Substitutions in an antibody Fv against an Asgard nucleotidyltransferase domain

The target was a polymerase beta nucleotidyltransferase domain-containing protein from the Asgard group, possibly just one domain of it. The site spanned helices, strands and loops, mixing exposed hydrophobic side chains with charged ones. All structures and binding outcomes here came from a model, and none was measured.

Target: MERKLLERLKKDFSKLAKDPEVLAILLYGSHARGEASSRSDIDICIVAPKTKDQVELLRKAWREVGGKYDLWLFEELPLYIQAEIIDTHKVVYCKDLPELFEYFYPYRKRIAEFRYRQKMALGDGLDS

Starting Fv: VH: QVQLVQSGAEVKKPGASVKLSCKASGFTSLHDIISWVRQAPGQGLEWMGEIIFLLEIPNYAQKFQGRVTITADTSTSTAYMELSSLRSEDTAVYYCARSEKLHDRVFGRTIGQGLYSWGQGTLVTVSS VL: DIQMTQSPSSLSASVGDKVTITCHASQGVGYQLAWYQQKPGKAPKPLIYAVSILQSGVPSRFSGGGSGADYTLTISSLQPEDFATYYCQQSQYYPYTFGQGTKVEIK

This is the structural model for those sequences.
């Protein structure tokens, strides 16, 4: 577990965490899985399902952290990445854990259905 | 088909400024990037800087810091590059080019697509 | 700044030859390595991104690879339209930098 990285992320995103539109800020990818090398990009997912302006939210995040991290909004990501995030994320910030779990619930249902249909059609061999 | 259309050739005197335009057919991603690359006669390619188009966040090569300004007009899907304090060695063809970061299914990670679409180029001649 | 050094600077080859161009990065750039083709008077044409992924419409005779800080572009059987100058580019660290170019000429 990269405890030092998570503590740095909590500091770096401290201003964005105060934005009322932000439900969560999540670390995912190789660093969240403990598979990172020194050259691995640091993937950050911002969960803000009720944002009025995705562009301005990403601009705000960029102003705070610059190019240190790869910044993504949860809803812009393809389903297989959303599944990885739900399964493996580390929490940098979360406003309300019950609200985050409620927000993820319909995605969990879609992911489970997608994986079941792939298992029935193709068997093992897909990275879902 | 992504098309980038650049403004016409310019002739300038030393010490002047030039502002070039690059109009795209549209931007659909929060991560679309317009880069500016120049090529002096008989020389190779030189990256000058870029802008994350919808976010309006530029990054510049240090060599051009202080002389280059890259901007975006999201309402017209147009990027601009202004180069000031022109010298004879700034005589070049100036290209704009489009790139994007995305999650690549084959690599399962964030990958830049390289400069996958280029404008036709704009010749800027700096002479006394 | 990351220096990108191409080898050779130029080469002469015949149609049908296998051509290999190398690009050495002064430090590793991971997967953020691309290749471009340029003919005189024209904009560069994208060939490869992410070391080995062909851009749309690029013939399968083009391939890319790399190990450590050294990357290659290979043309398995040179065609008349492949006589051009080739550039590598890294996009891992600002400023992004190009190699100096490799001119492939007909012999």
């Amino acid at each position: 577990m990269e405890r030092k990285l998570l503590e740095r992320l909590k500091k770096d995103f401290s201003k964005l965490a105060k934005d009322p539109e932000v439900l969560a800020i999540l670390l995912y990818g190789s660093h969240a899985r403990g598979e990172a090398s020194s050259r691995s990009d640091i993937d950050i997912c911002i969960v803000a399902p009720k944002t009025k302006d995705q562009v301005e939210l990403l601009r705000k995040a960029w102003r705070e952290v610059g190019g240190k991290y790869d910044l993504w909004l949860f809803e812009e990501l393809p389903l297989y990445i959303q599944a990885e995030i739900i399964d493996t994320h580390k929490v940098v910030y979360c406003k309300d854990l019950p609200e985050l779990f409620e927000y993820f619930y319909p995605y969990r249902k879609r992911i489970a259905e997608f994986r079941y249909r792939q298992k029935m059609a193709l068997g093992d061999g897909l990275d879902s | 088909q992504v098309q980038l259309v650049q403004s016409g050739a310019e002739v300038k005197k030393p010490g002047a400024s030039v502002k070039l335009s690059c109009k795209a057919s549209g931007f659909t991603s929060l991560h679309d990037i317009i880069s500016w690359v120049r090529q002096a006669p008989g020389q190779g390619l030189e990256w000058m800087g870029e802008i994350i188009f919808l976010l309006e966040i530029p990054n510049y090569a240090q060599k051009f810091q202080g002389r280059v300004t890259i901007t975006a007009d999201t309402s017209t899907s147009t990027a601009y590059m202004e180069l000031s304090s022109l010298r004879s060695e700034d005589t070049a063809v100036y290209y704009c080019a489009r790139s994007e970061k995305l999650h690549d299914r084959v690599f399962g990670r964030t990958i830049g697509q390289g400069l996958y679409s280029w404008g036709q180029g704009t010749l800027v001649t700096v002479s006394s | 700044d990351i220096q990108m050094t191409q080898s050779p600077s130029s080469l002469s080859a015949s149609v049908g030859d296998k051509v290999t161009i190398t690009c050495h990065a002064s430090q590793g750039v991971g997967y953020q390595l691309a290749w471009y083709q340029q003919k005189p008077g024209k904009a560069p044409k994208p060939l490869i991104y992410a070391v080995s992924i062909l851009q749309s419409g690029v013939p399968s005779r083009f391939s890319g690879g790399g190990s450590g800080a050294d990357y290659t572009l290979t043309i398995s059987s040179l065609q008349p339209e492949d006589f051009a100058t080739y550039y590598c580019q890294q996009s891992q660290y600002y400023p992004y930098t190009f190699g100096q170019g490799t001119k492939v000429e007909i012999k």

HC and LC mark the antibody's heavy and light chains, each numbered sequentially, and residues they contacted belong to the target. Each mutant was built on the template, meaning the best design so far.

1. HC D to P at position 104 was paired with HC T to V at 110. D104 had grazed Y80, while T110 hydrogen-bonded to D43 and lay against W72. Predicted affinity sank far below the template's, with no reliable binding pose. Valine lacks threonine's hydroxyl and proline constrains the backbone, so either could have upset CDR-H3.

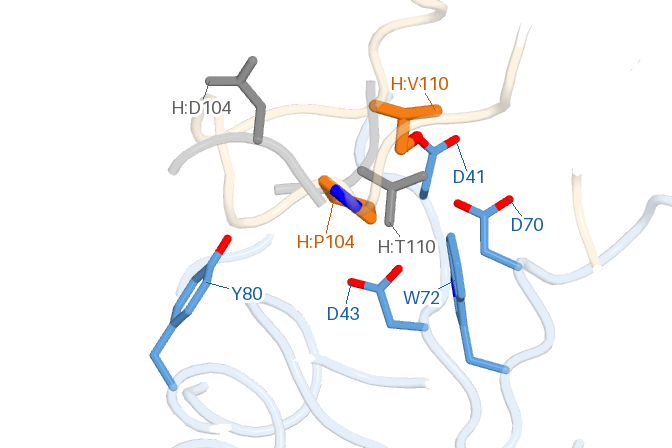
HC D104P and T110V near target D43, W72 and Y80, with old side chains gray, new ones orange and target residues blue. The close-ups each come from a single predicted structure, whose polar contacts are dashed; the description keeps to bonds found in a majority of the models.

2. HC G to R at position 108 changed a CDR-H3 residue with no steady contact. The model expected binding to rise, and this became the template. R108 rested against R33 and made a backbone hydrogen bond to it, while HC H103 lost contact with L77. The added contacts apparently outweighed bringing two positive charges together.

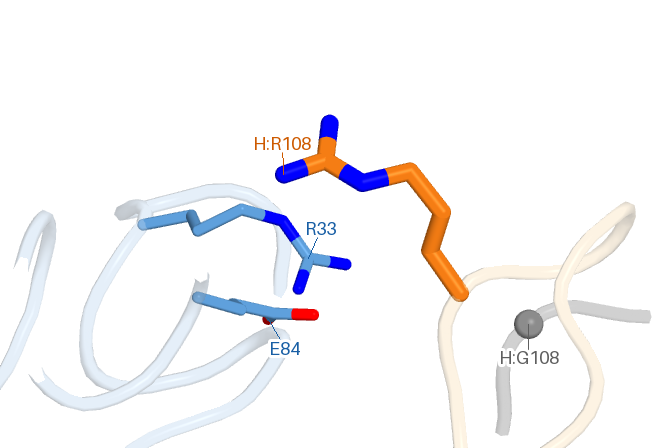
HC G108R with target R33 and E84.

3. HC H to Y at position 103 came with HC D to F at 104. H103 had hydrogen-bonded to Y28 and, through the backbone, Y80, and nestled against Y28, W72 and I81; D104 only brushed Y80. The predicted advantage went heavily to the template, and the mutant could not be placed confidently. Two bulky rings may have crowded the loop.

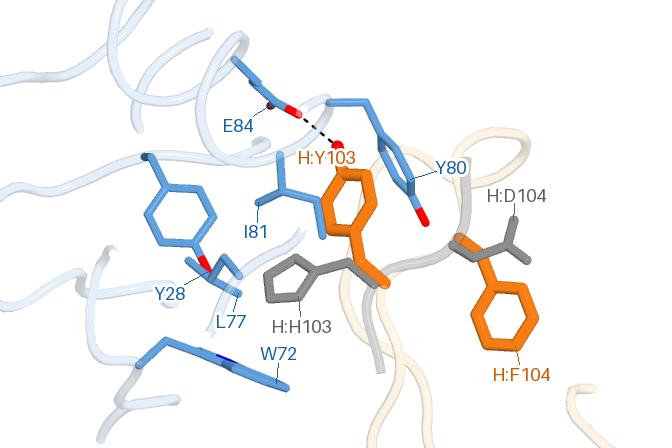
HC H103Y and D104F near target Y28, W72, Y80 and I81.

4. This mutant combined HC L to R at position 30, HC H to V at 103 and LC Y to W at 93. L30 had touched V55 and L58, H103 sat by Y28, W72 and I81, and Y93 had no regular partner. The model made it a far looser partner, without a dependable pose. Charge on a hydrophobic patch and loss of histidine's polar ring were both plausible causes.

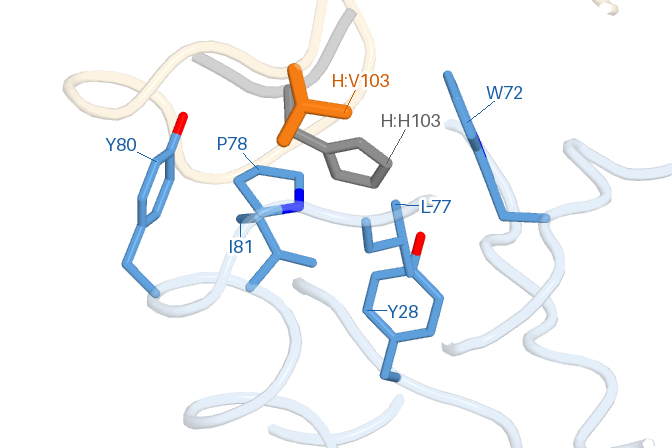
HC H103V near target Y28, W72 and I81.

5. HC L to I was made at positions 30 and 55. Both leucines had contacted V55 and L58, and L55 also lay against R59 with a backbone hydrogen bond. The mutant was predicted to attach far less firmly, and no convincing pose emerged. Isoleucine is similarly hydrophobic but branches nearer the backbone, so shape probably mattered at one or both positions.

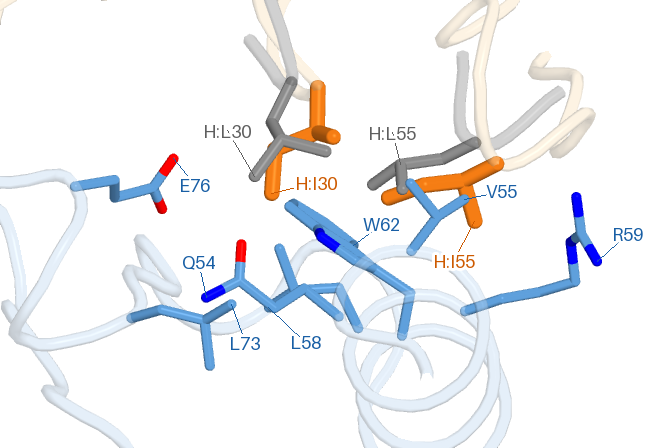
HC L30I and L55I near target V55, L58 and R59.

6. HC D to G at position 104 was tried alone, replacing a residue that scarcely reached Y80. The predicted interface was much worse than the template's, and its arrangement uncertain. That faint contact hardly explained the loss. Aspartate may have supported the shape of CDR-H3, which would also fit the proline and phenylalanine mutants.

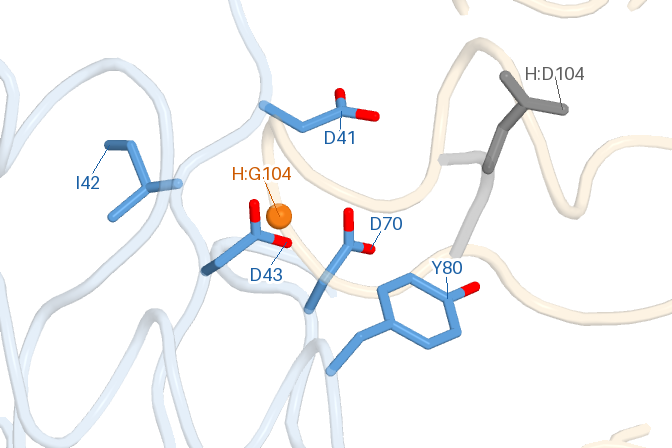
HC D104G laid onto the template's pose, with target D43, D70 and Y80.

7. Three HC substitutions came together: H to M at position 103, R to M at 105 and T to I at 110. H103 had hydrogen-bonded to Y28, R105 leaned on Y80, and T110 bonded to D43. Computed affinity dropped far below the template's, leaving no trustworthy pose. Removing so many polar groups likely cost hydrogen bonds, though no single position could be blamed.

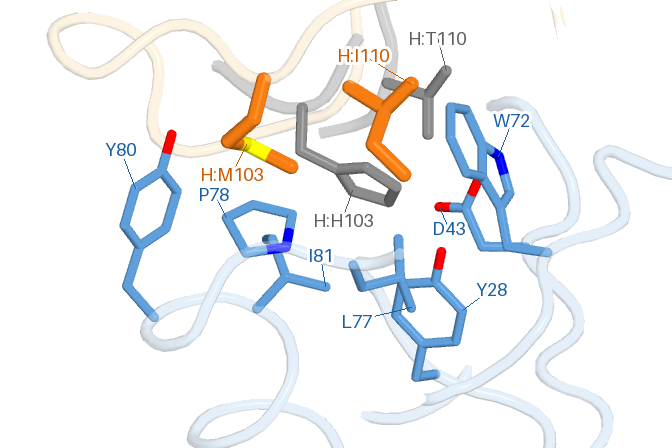
HC H103M and T110I near target Y28, D43 and W72.

8. The HC received L to R at position 54, R to P at 105 and R to G at 108. L54 had made a backbone hydrogen bond to R59, R105 touched Y80, and R108 engaged R33. The model expected binding to fall steeply and settled on no pose. Undoing the earlier gain, constraining CDR-H3 and adding positive charge near R59 could each have contributed.

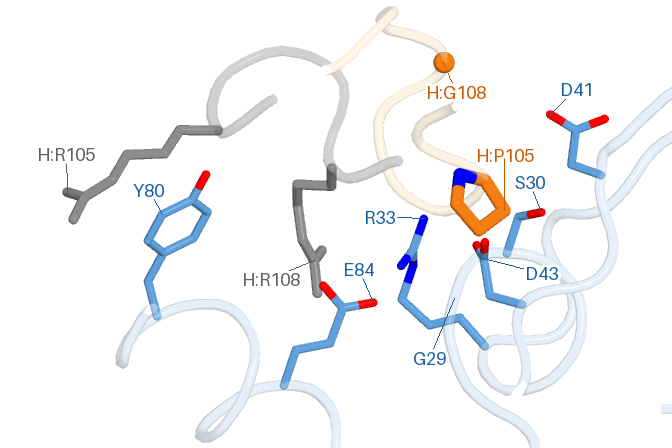
HC R105P and R108G laid onto the template's pose, with target R33, Y80 and E84.

9. HC L to Y at position 30 accompanied HC L to E at 55, replacing the leucines against V55 and L58. In predicted binding, the template won by a wide margin, and the mutant's placement was unresolved. Despite nearby R59, a carboxylate and a larger ring probably suited this hydrophobic patch poorly.

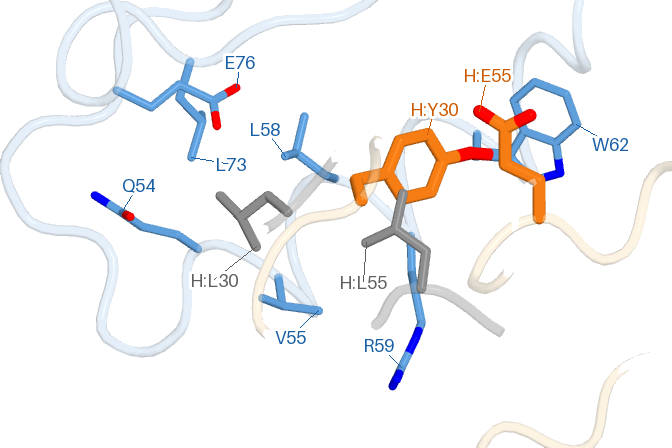
HC L30Y and L55E near target V55, L58 and R59.

10. HC I to W at position 57 joined LC Q to N at 32 and LC Y to D at 93. I57 had rested on W62, Q32 skimmed D41, and Y93 lacked a steady contact. The target was predicted to find this a much looser partner, with no credible pose. Tryptophan may have been too large beside W62, but the LC substitutions could also have been responsible.

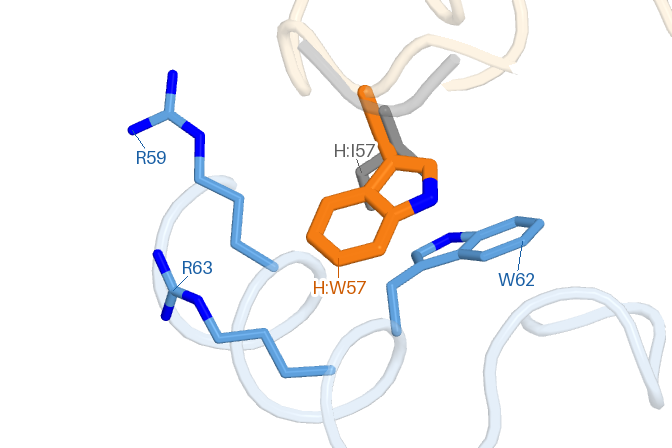
HC I57W with target R59, W62 and R63.

11. HC L to P at position 54 altered a CDR-H2 residue whose backbone hydrogen-bonded to R59. The mutant was predicted to attach about as firmly as the template, which was kept. P54 only grazed V55 and R59, suggesting that the hydrogen bond was dispensable.

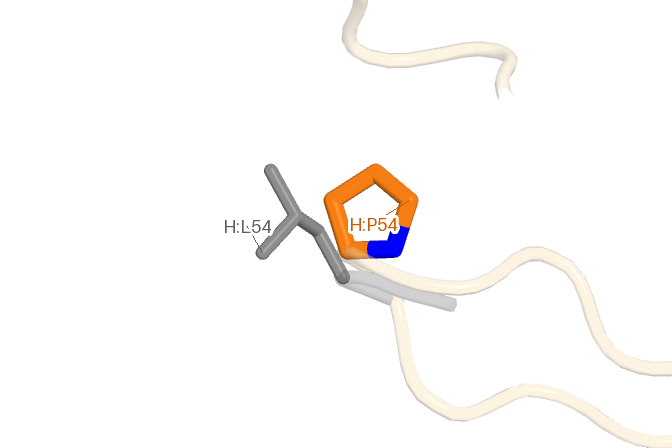
HC P54 replacing L54, with no target residue close enough to draw.

12. HC E to R at position 100 was combined with HC L to N at 102. E100 had no lasting contact, and L102 just reached W72. The predicted interface was better, and both substitutions entered the template. R100 still had no partner and N102 still only brushed W72, so contacts did not explain the gain.

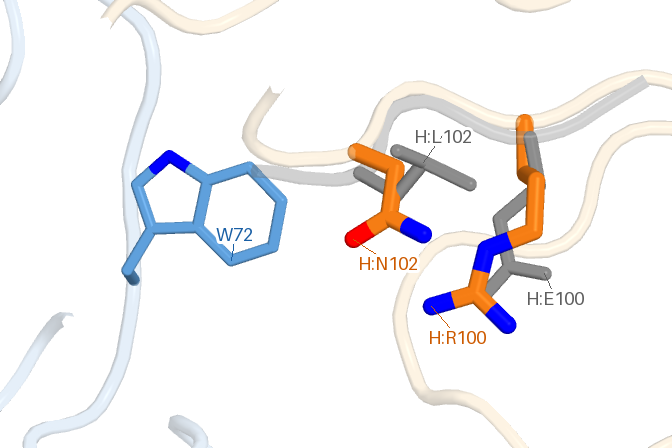
HC E100R and L102N with target W72.

13. HC L to F at position 55 came with LC Y to F at 31. L55 had lain against V55, L58 and R59, and Y31 against R39. Predicted affinity fell well below the template's, by a large margin. F55 kept leucine's contacts and added W62, but HC E56 lost its salt bridge to R59, and LC F31 no longer held R39. Those losses may have outweighed the extra packing.

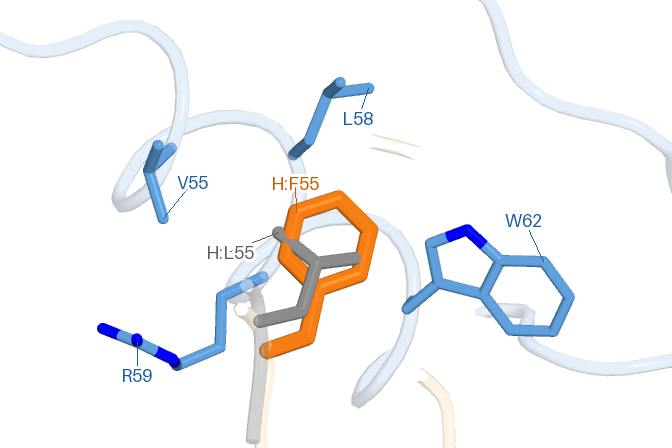
HC L55F with target V55, L58, R59 and W62.

14. HC I to V at position 111 shortened a side chain with no steady target contact. The model expected binding to hold, and the template stayed. V111 made no contact either, so the missing methyl presumably mattered little.

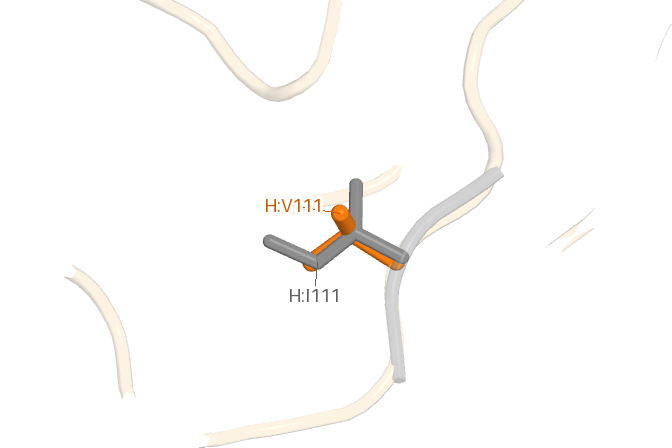
HC I111V, with no target residue close enough to draw.

15. HC I to F at position 52, HC R to Y at 109 and LC G to N at 30 were combined. I52 had contacted W62, R109 brushed S37 and S40, and G30 brushed R39. The predicted advantage went to the mutant, and all three were kept. F52 stayed on W62, Y109 grazed D43, and N30 grazed S40 and D41. On the HC, H31 gained a hydrogen bond to the L71 backbone, F107 took over the backbone bond to R33 from R108, and R108 reached Y80. Packing of HC L30 on V55 and HC H31 on E76 was lost. The gain may have come from this resettling, with no substitution separately creditable.

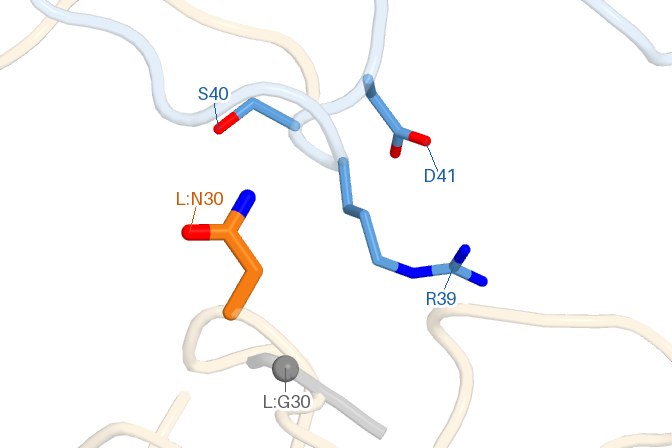
LC G30N with target R39, S40 and D41.

That last mutant was the best overall, with a confidently modelled interface and far better predicted binding than the start. It carried HC I52F, E100R, L102N, G108R and R109Y, plus LC G30N.

Final Fv: VH: QVQLVQSGAEVKKPGASVKLSCKASGFTSLHDIISWVRQAPGQGLEWMGEIFFLLEIPNYAQKFQGRVTITADTSTSTAYMELSSLRSEDTAVYYCARSRKNHDRVFRYTIGQGLYSWGQGTLVTVSS VL: DIQMTQSPSSLSASVGDKVTITCHASQGVNYQLAWYQQKPGKAPKPLIYAVSILQSGVPSRFSGGGSGADYTLTISSLQPEDFATYYCQQSQYYPYTFGQGTKVEIK

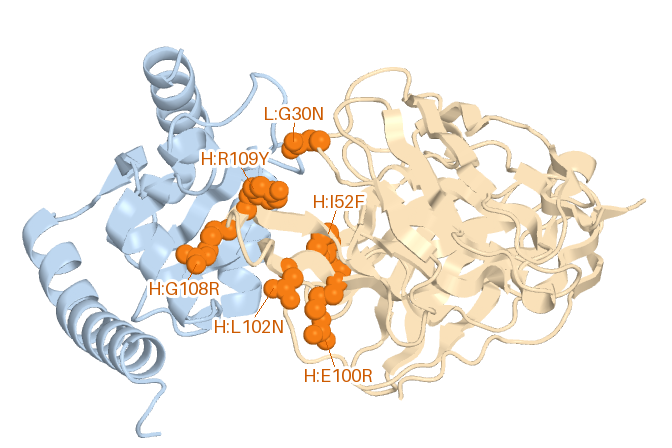
The final complex, with the target pale blue, the binder pale orange and side chains differing from the start as orange spheres.

Overall, the predictions favored hydrophobic cover on the helix bearing V55, L58 and W62: leucines at HC 30 and 55, phenylalanine at HC 52 and isoleucine at HC 57. Polar partners completed the final interface, with HC E56 pairing with R59, HC K101 with D70, HC H31 with E76 and LC Q92 with D41. HC H103 and T110 hydrogen-bonded to Y28 and D43, respectively, while both packed against W72. Arginine at HC 108, the only gain shown by a lone substitution, ended up along Y80 and I81, salt-bridged to E84.

The predictions argued for keeping HC D104 despite its minimal contact. They also disfavored replacing the two leucines, even conservatively, or HC H103 and T110, although those were only changed in combinations. Proline at HC 54 and valine at HC 111 were tolerated without predicted benefit.